Researcher: Which surface of the target does the binder cover?

Modeller: It lies across exposed strands and neighbouring loops of a YhcH/YjgK/YiaL family protein from the Terrabacteria group. All structures and outcomes here are computed rather than measured, and changes in binding reflect how a structure prediction rates each variant's interface.

Researcher: The target sequence is: MIINKLSNAEQYYGISQRIEAGLKYLKNTDLEKLEIGKYEIDGKNIIAVVSEYETKDIEKGKWEAHKKHIDIQFVVSGKEKIGYAYINEMKESSEYDEEKDVVFLKGEGDMLLVNEGTFAIFAPEDVHMPTINAGNRNHVKKVVVKILV

The starting design, a helical minibinder of 77 residues, is: NARAEARALLRELIRMARYLHSDLNALTYAEYEDFLEIFTKFHREIRNGDEGQLRDAIRRQRELRRELRRMIREAEQ

Modelled complex:
Amino acid sequence: MIINKLSNAEQYYGISQRIEAGLKYLKNTDLEKLEIGKYEIDGKNIIAVVSEYETKDIEKGKWEAHKKHIDIQFVVSGKEKIGYAYINEMKESSEYDEEKDVVFLKGEGDMLLVNEGTFAIFAPEDVHMPTINAGNRNHVKKVVVKILV
Amino acid sequence: NARAEARALLRELIRMARYLHSDLNALTYAEYEDFLEIFTKFHREIRNGDEGQLRDAIRRQRELRRELRRMIREAEQ
Repeated sequence: MIINKLSNAEQYYGISQRIEAGLKYLKNTDLEKLEIGKYEIDGKNIIAVVSEYETKDIEKGKWEAHKKHIDIQFVVSGKEKIGYAYINEMKESSEYDEEKDVVFLKGEGDMLLVNEGTFAIFAPEDVHMPTINAGNRNHVKKVVVKILV
Repeated sequence: NARAEARALLRELIRMARYLHSDLNALTYAEYEDFLEIFTKFHREIRNGDEGQLRDAIRRQRELRRELRRMIREAEQ
């Protein structure tokens, strides 16, 4: 798991060409004006999911992981907490949904504050619980760059 | 005109899906993503469509609005 400001993204370009492409997309796109939806950056290999939502109480959160994708989660505006845990410390609580590439888990983890201008990178072994209140309920615009592994 | 109607309907559909997800907690994020993909297709049709394509999009938007209204009613009780 990686967390940093988008202004520092260049130090992570060396991980892979697809992570570099995803981070460059975030830096070079006017994300405030980008409409809610799904956009192909590189066919199905790299897609951007643009969403807006209100954050929620932690008891309504769900721990999730993705087996086929790396997530770059970037907060465009607002703020949220995202839970993080190692997959080996968690217990799967659902069957893997192959079409949505999602599995739900139970366990304990740590809550990370993600302010606007911050990205987090979750690999398949990184269990996360997004969209949680950072103090009060917030309106969040988020871009998730999903990278096929 | 049809393009303006399609834009207004799309804004309404987006509000309804967000309400289901954020306020009613009736959609997982993965289910919400499915709606986001549908909205991308409508955005493209509104931008690029001729009169017939826009009228077809409006028909599909109205069907989706009925479905979302039903989901909201079920989640609110």

Each variant is compared with its parent, the best design so far. What does E31D, in the binder's second helix, do?

Modeller: It is predicted to be harmless. E31 only brushes the target's K100, while the shorter aspartate forms a salt bridge with it. That brings no clear gain, so the parent stays.

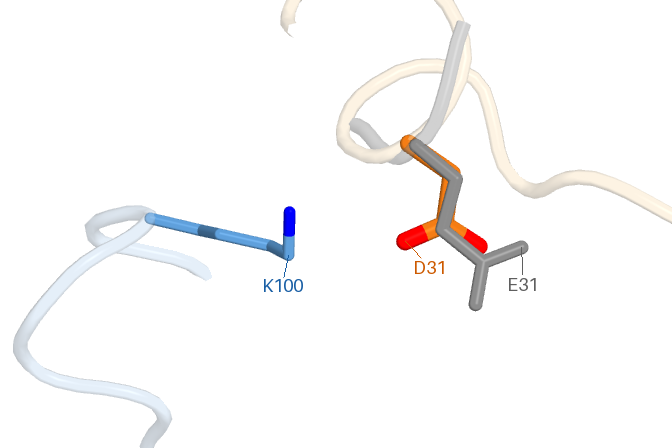
E31D beside the target's K100, with the old side chain gray, the new one orange and target residues blue. In every panel, a dashed line is a polar contact in that particular model; a bond that most other predictions lack is treated as absent in the text.

Researcher: And S22Y, in the first helix?

Modeller: That is predicted to be very harmful. Serine rests against the target's E54 and hydrogen-bonds to its backbone. With tyrosine, the binder cannot be placed reliably, perhaps because the ring is too bulky for so close an approach.

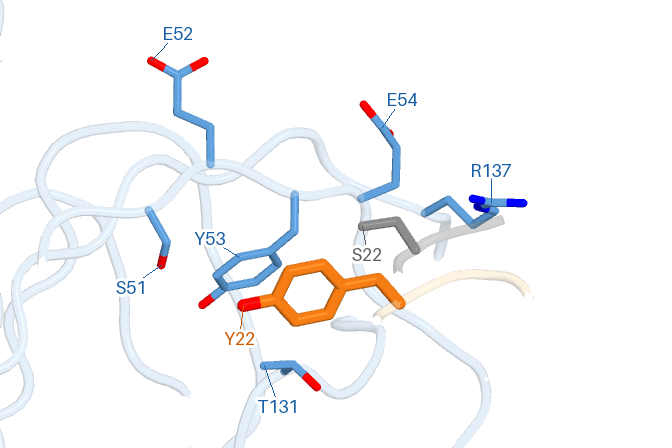
S22Y with target residues S51 to E54, T131 and R137.

Researcher: What about D23E together with E33D?

Modeller: The pair is predicted to be severely harmful. In the parent, D23 on the first helix pairs with the target's R137, while E33 on the second lies against V49 and forms a salt bridge with K38. Both mutations preserve charge but alter reach. The binding arrangement becomes uncertain, and this variant cannot separate their effects.

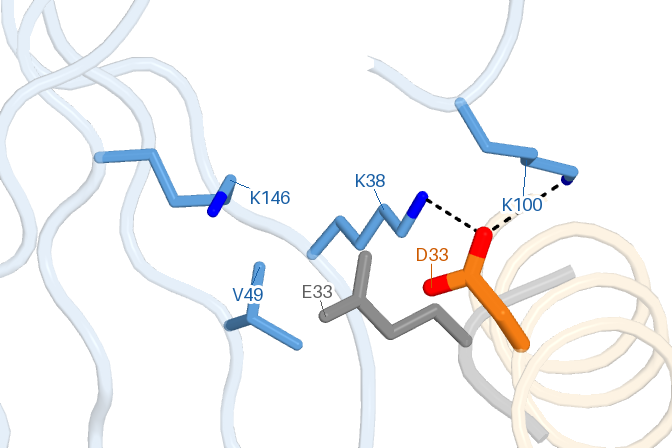
E33D with the target's K38, V49, K100 and K146.

Researcher: How does N25W with F39L fare?

Modeller: It is predicted to be very harmful, with no dependable placement. N25, in the loop between the helices, grazes the target's K56 and K60, and F39 in the second helix grazes its I36. Such faint contacts don't explain the result, and either mutation could be responsible.

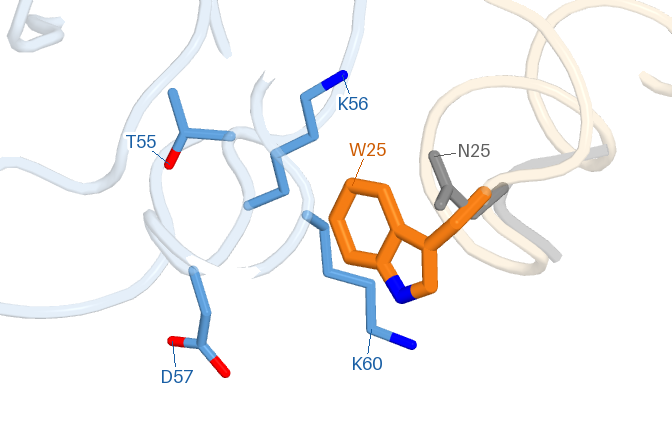
N25W with the target's T55, K56, D57 and K60.

Researcher: Back in the first helix, what does H21T do?

Modeller: It is predicted to be harmful. The histidine ring lies against the target's Y53, whereas threonine makes no lasting contact, probably because it is too short and offers no flat face. The binder's E33 also loses its salt bridge to the target's K38.

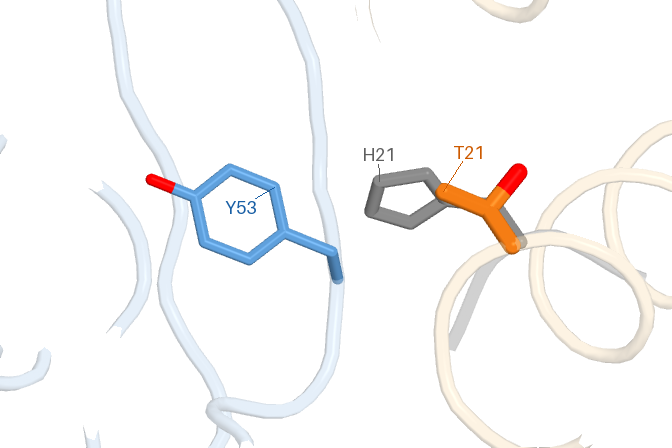
H21T beside the target's Y53.

Researcher: And E33D by itself?

Modeller: Even alone, it is predicted to be severely harmful, leaving the binder's position unresolved. Aspartate is one carbon shorter and may not reach the target's V49 and K38 as glutamate does. This mutation could account for the earlier pair's result, so D23E remains unjudged.

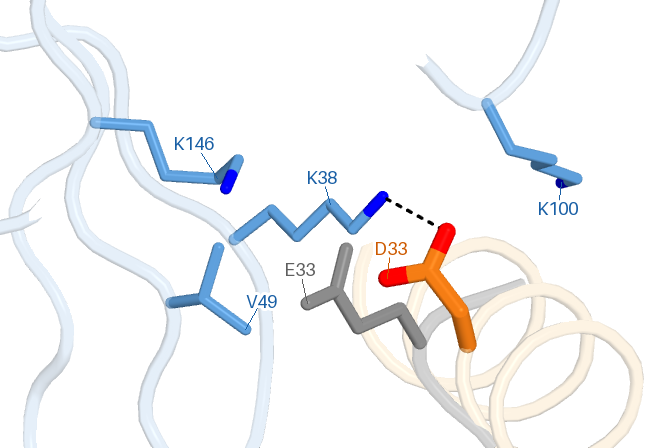
E33D with the target's K38, V49, K100 and K146.

Researcher: What happens with D23Q and A30K?

Modeller: Together they are predicted to be very harmful, and no trustworthy complex emerges. D23Q removes the charge that pairs with the target's R137. A30K, in the second helix, puts a long, positive side chain where alanine touches the target's K100. Lost attraction and added repulsion are both plausible causes.

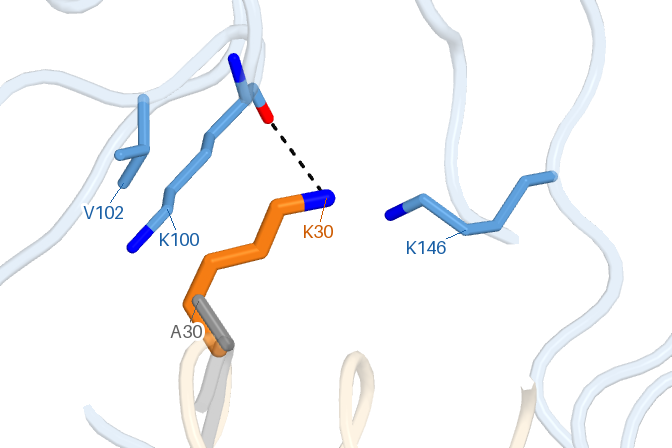
A30K with the target's K100, V102 and K146.

Researcher: What about E31Q?

Modeller: It is predicted to be strongly harmful. Glutamine loses the faint contact with the target's K100. Further away, the binder's H21 and Y29 stop resting on the target's Y53, and Y29 no longer nestles against S51. Since aspartate is tolerated, negative charge may matter here, though so light a contact hardly explains the size of the effect.

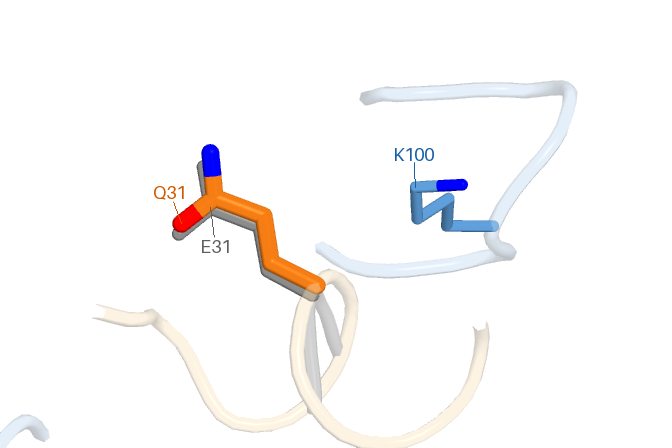
E31Q beside the target's K100.

Researcher: And S22Q?

Modeller: This is predicted to be very harmful, with no clear binding arrangement. Glutamine can hydrogen-bond, but it is much longer than serine. Together with the tyrosine result, that suggests only a small side chain fits against the target's backbone at E54.

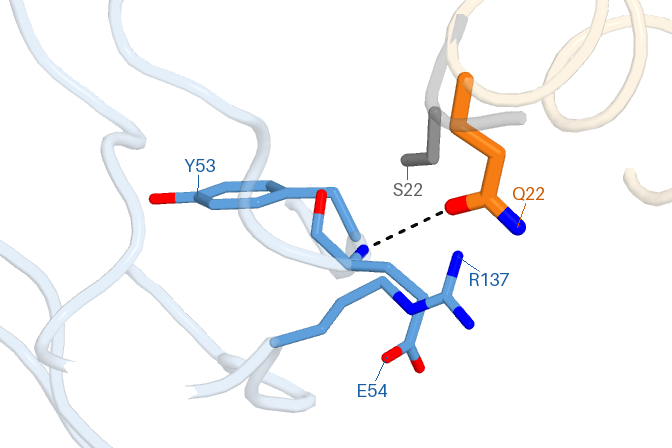
S22Q with the target's Y53, E54 and R137.

Researcher: How does L36V do, in the second helix?

Modeller: It is predicted to be harmful. Leucine covers the target's I36, G37 and S51, but the shorter valine misses S51. The binder's Y29 loses its hold on S51 too, and E33 its salt bridge. New contacts from the binder's N25, T28 and Y29 to the target's K60, K62 and T131, respectively, suggest a shift that does not compensate.

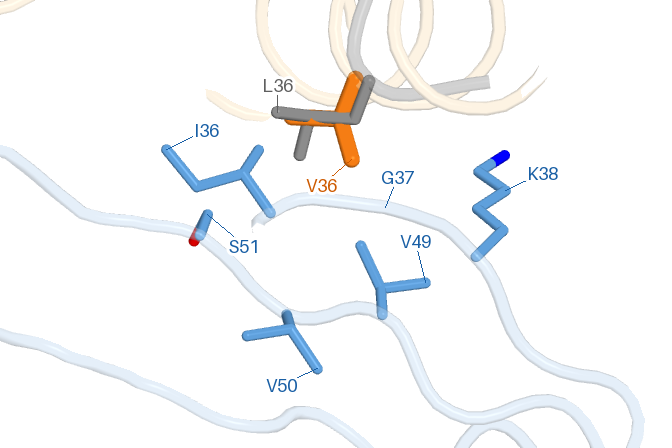
L36V with target residues I36 to K38 and V49 to S51.

Researcher: Further along that helix, what about H43N?

Modeller: That is predicted to be helpful, and the variant becomes the parent. Histidine leans on the target's E35 and hydrogen-bonds to the backbone of I36, while asparagine only skims both. The contacts don't explain the gain, although a smaller polar group may sit more easily beside this loop.

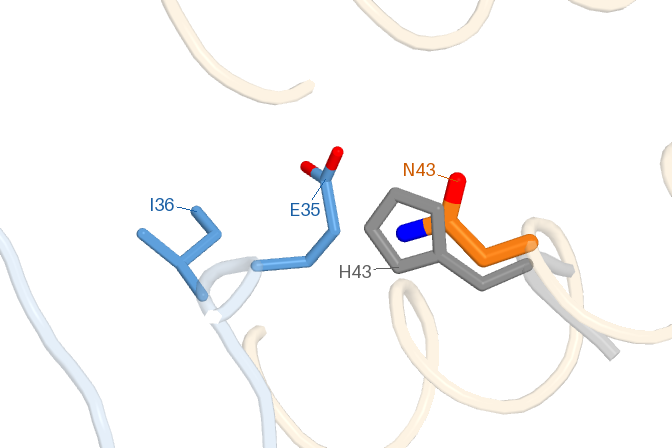
H43N with the target's E35 and I36.

Researcher: What does D23Q do alone on this parent?

Modeller: It is predicted to be harmful. The salt bridge with the target's R137 gives way to glancing contacts with E54, K60 and R137, as might be expected from a neutral amide. The loss is milder than with A30K included, which hints that the lysine adds harm, though the parents differ.

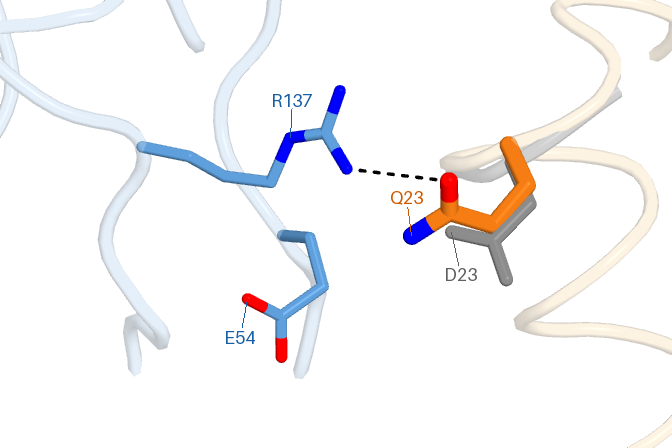
D23Q with the target's E54 and R137.

Researcher: And L36F?

Modeller: It is predicted to be harmful. Phenylalanine keeps leucine's partners and also reaches the target's K38 and V49. However, the binder's N25 loses a hydrogen bond it makes to the target's K56 in this parent, and Y29 no longer rests on S51. With valine also unfavourable, leucine's size seems to suit this patch.

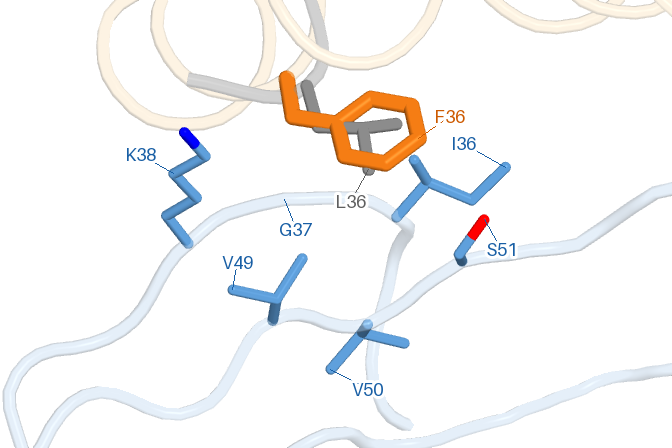
L36F with target residues I36 to K38 and V49 to S51.

Researcher: What about R18M in the first helix with Y29T in the second?

Modeller: The combination is predicted to be helpful, and both mutations carry forward. Methionine lies along the target's E52 and Y53 as arginine does, but without the salt bridge to E52. Threonine gives up tyrosine's hydrogen bond to the target's S51 and its contacts with S51 and Y53, merely brushing E64. The binder's E33 also loses its salt bridge to K38. These losses don't explain the improvement, and neither mutation can be credited alone.

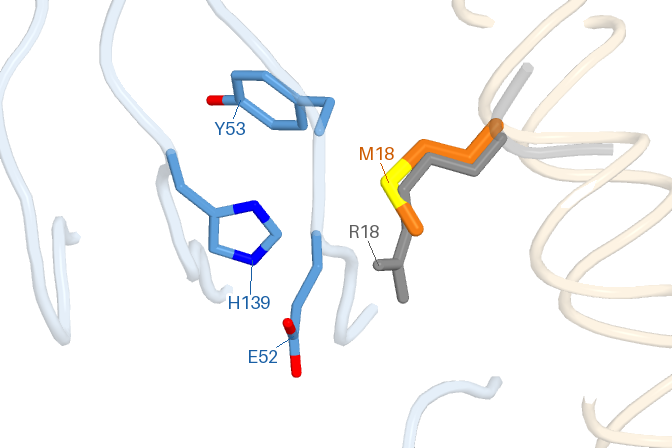
R18M with the target's E52, Y53 and H139.

Researcher: How does D23S fare?

Modeller: It is predicted to be harmful. Serine has no persistent target contact, so the salt bridge to the target's R137 is gone. A long and a short neutral replacement both do worse, which points to charge as the useful feature.

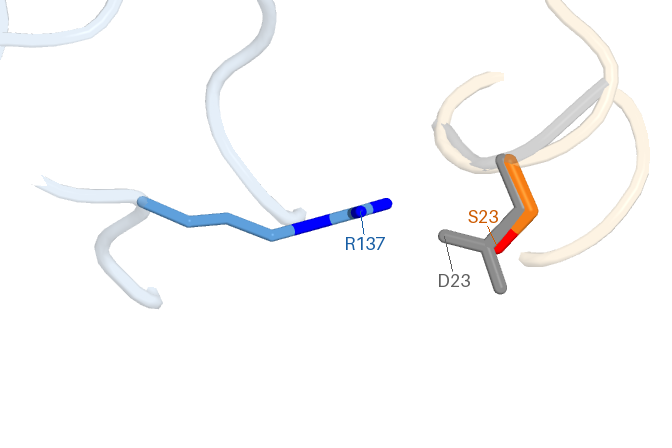
D23S beside the target's R137.

Researcher: And H21F?

Modeller: It is predicted to be helpful and is kept. Phenylalanine retains histidine's contact with the target's Y53 and extends to T131, while its backbone hydrogen-bonds to K56. Given the threonine result, this site appears to prefer a ring, and a larger, less polar one may cover it better.

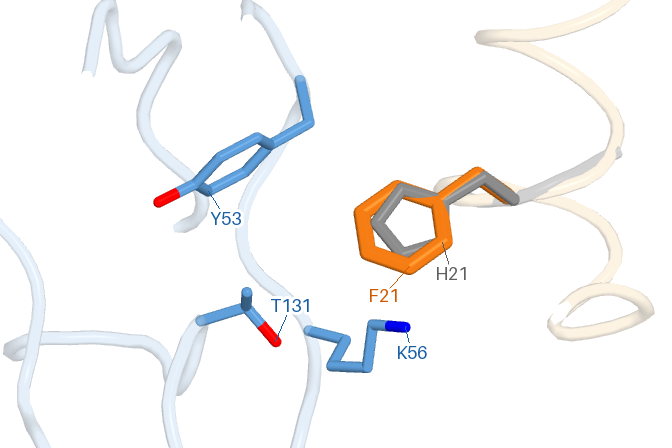
H21F with the target's Y53, K56 and T131.

Researcher: Which design is best overall?

Modeller: The one carrying R18M, H21F, Y29T and H43N. Its predicted interface is confident and far better than the starting one. In this complex, the binder's N43 hydrogen-bonds to the target's E35, R47 forms a salt bridge with E35, and E37 now pairs with K38.

Its sequence is: NARAEARALLRELIRMAMYLFSDLNALTTAEYEDFLEIFTKFNREIRNGDEGQLRDAIRRQRELRRELRRMIREAEQ

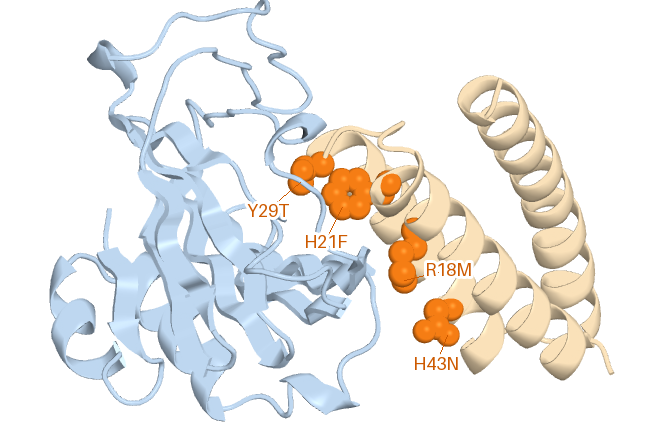
The whole final complex, with the target pale blue, the binder pale orange and side chains that differ from the start as orange spheres.

Researcher: So what does this target want from a binder?

Modeller: On the first helix, the predictions favor an aromatic ring at 21 against the target's Y53, a small serine at 22 against the backbone of E54, and aspartate at 23 facing R137. On the second, they favor an acidic residue at 31 near the target's K100, glutamate at 33 over V49, leucine at 36 over I36, G37 and S51, and asparagine at 43 beside E35. Methionine at 18 and threonine at 29 are supported only as a pair.

The binder's Y32 and T40 also hydrogen-bond to the target's backbone, and D34 pairs with its K100, but these positions are untested. The predictions argue against bulk at 22, neutral residues at 23 or 31, shorter side chains at 21 or 33, and resizing 36. Fit seems to matter more than simply adding contacts.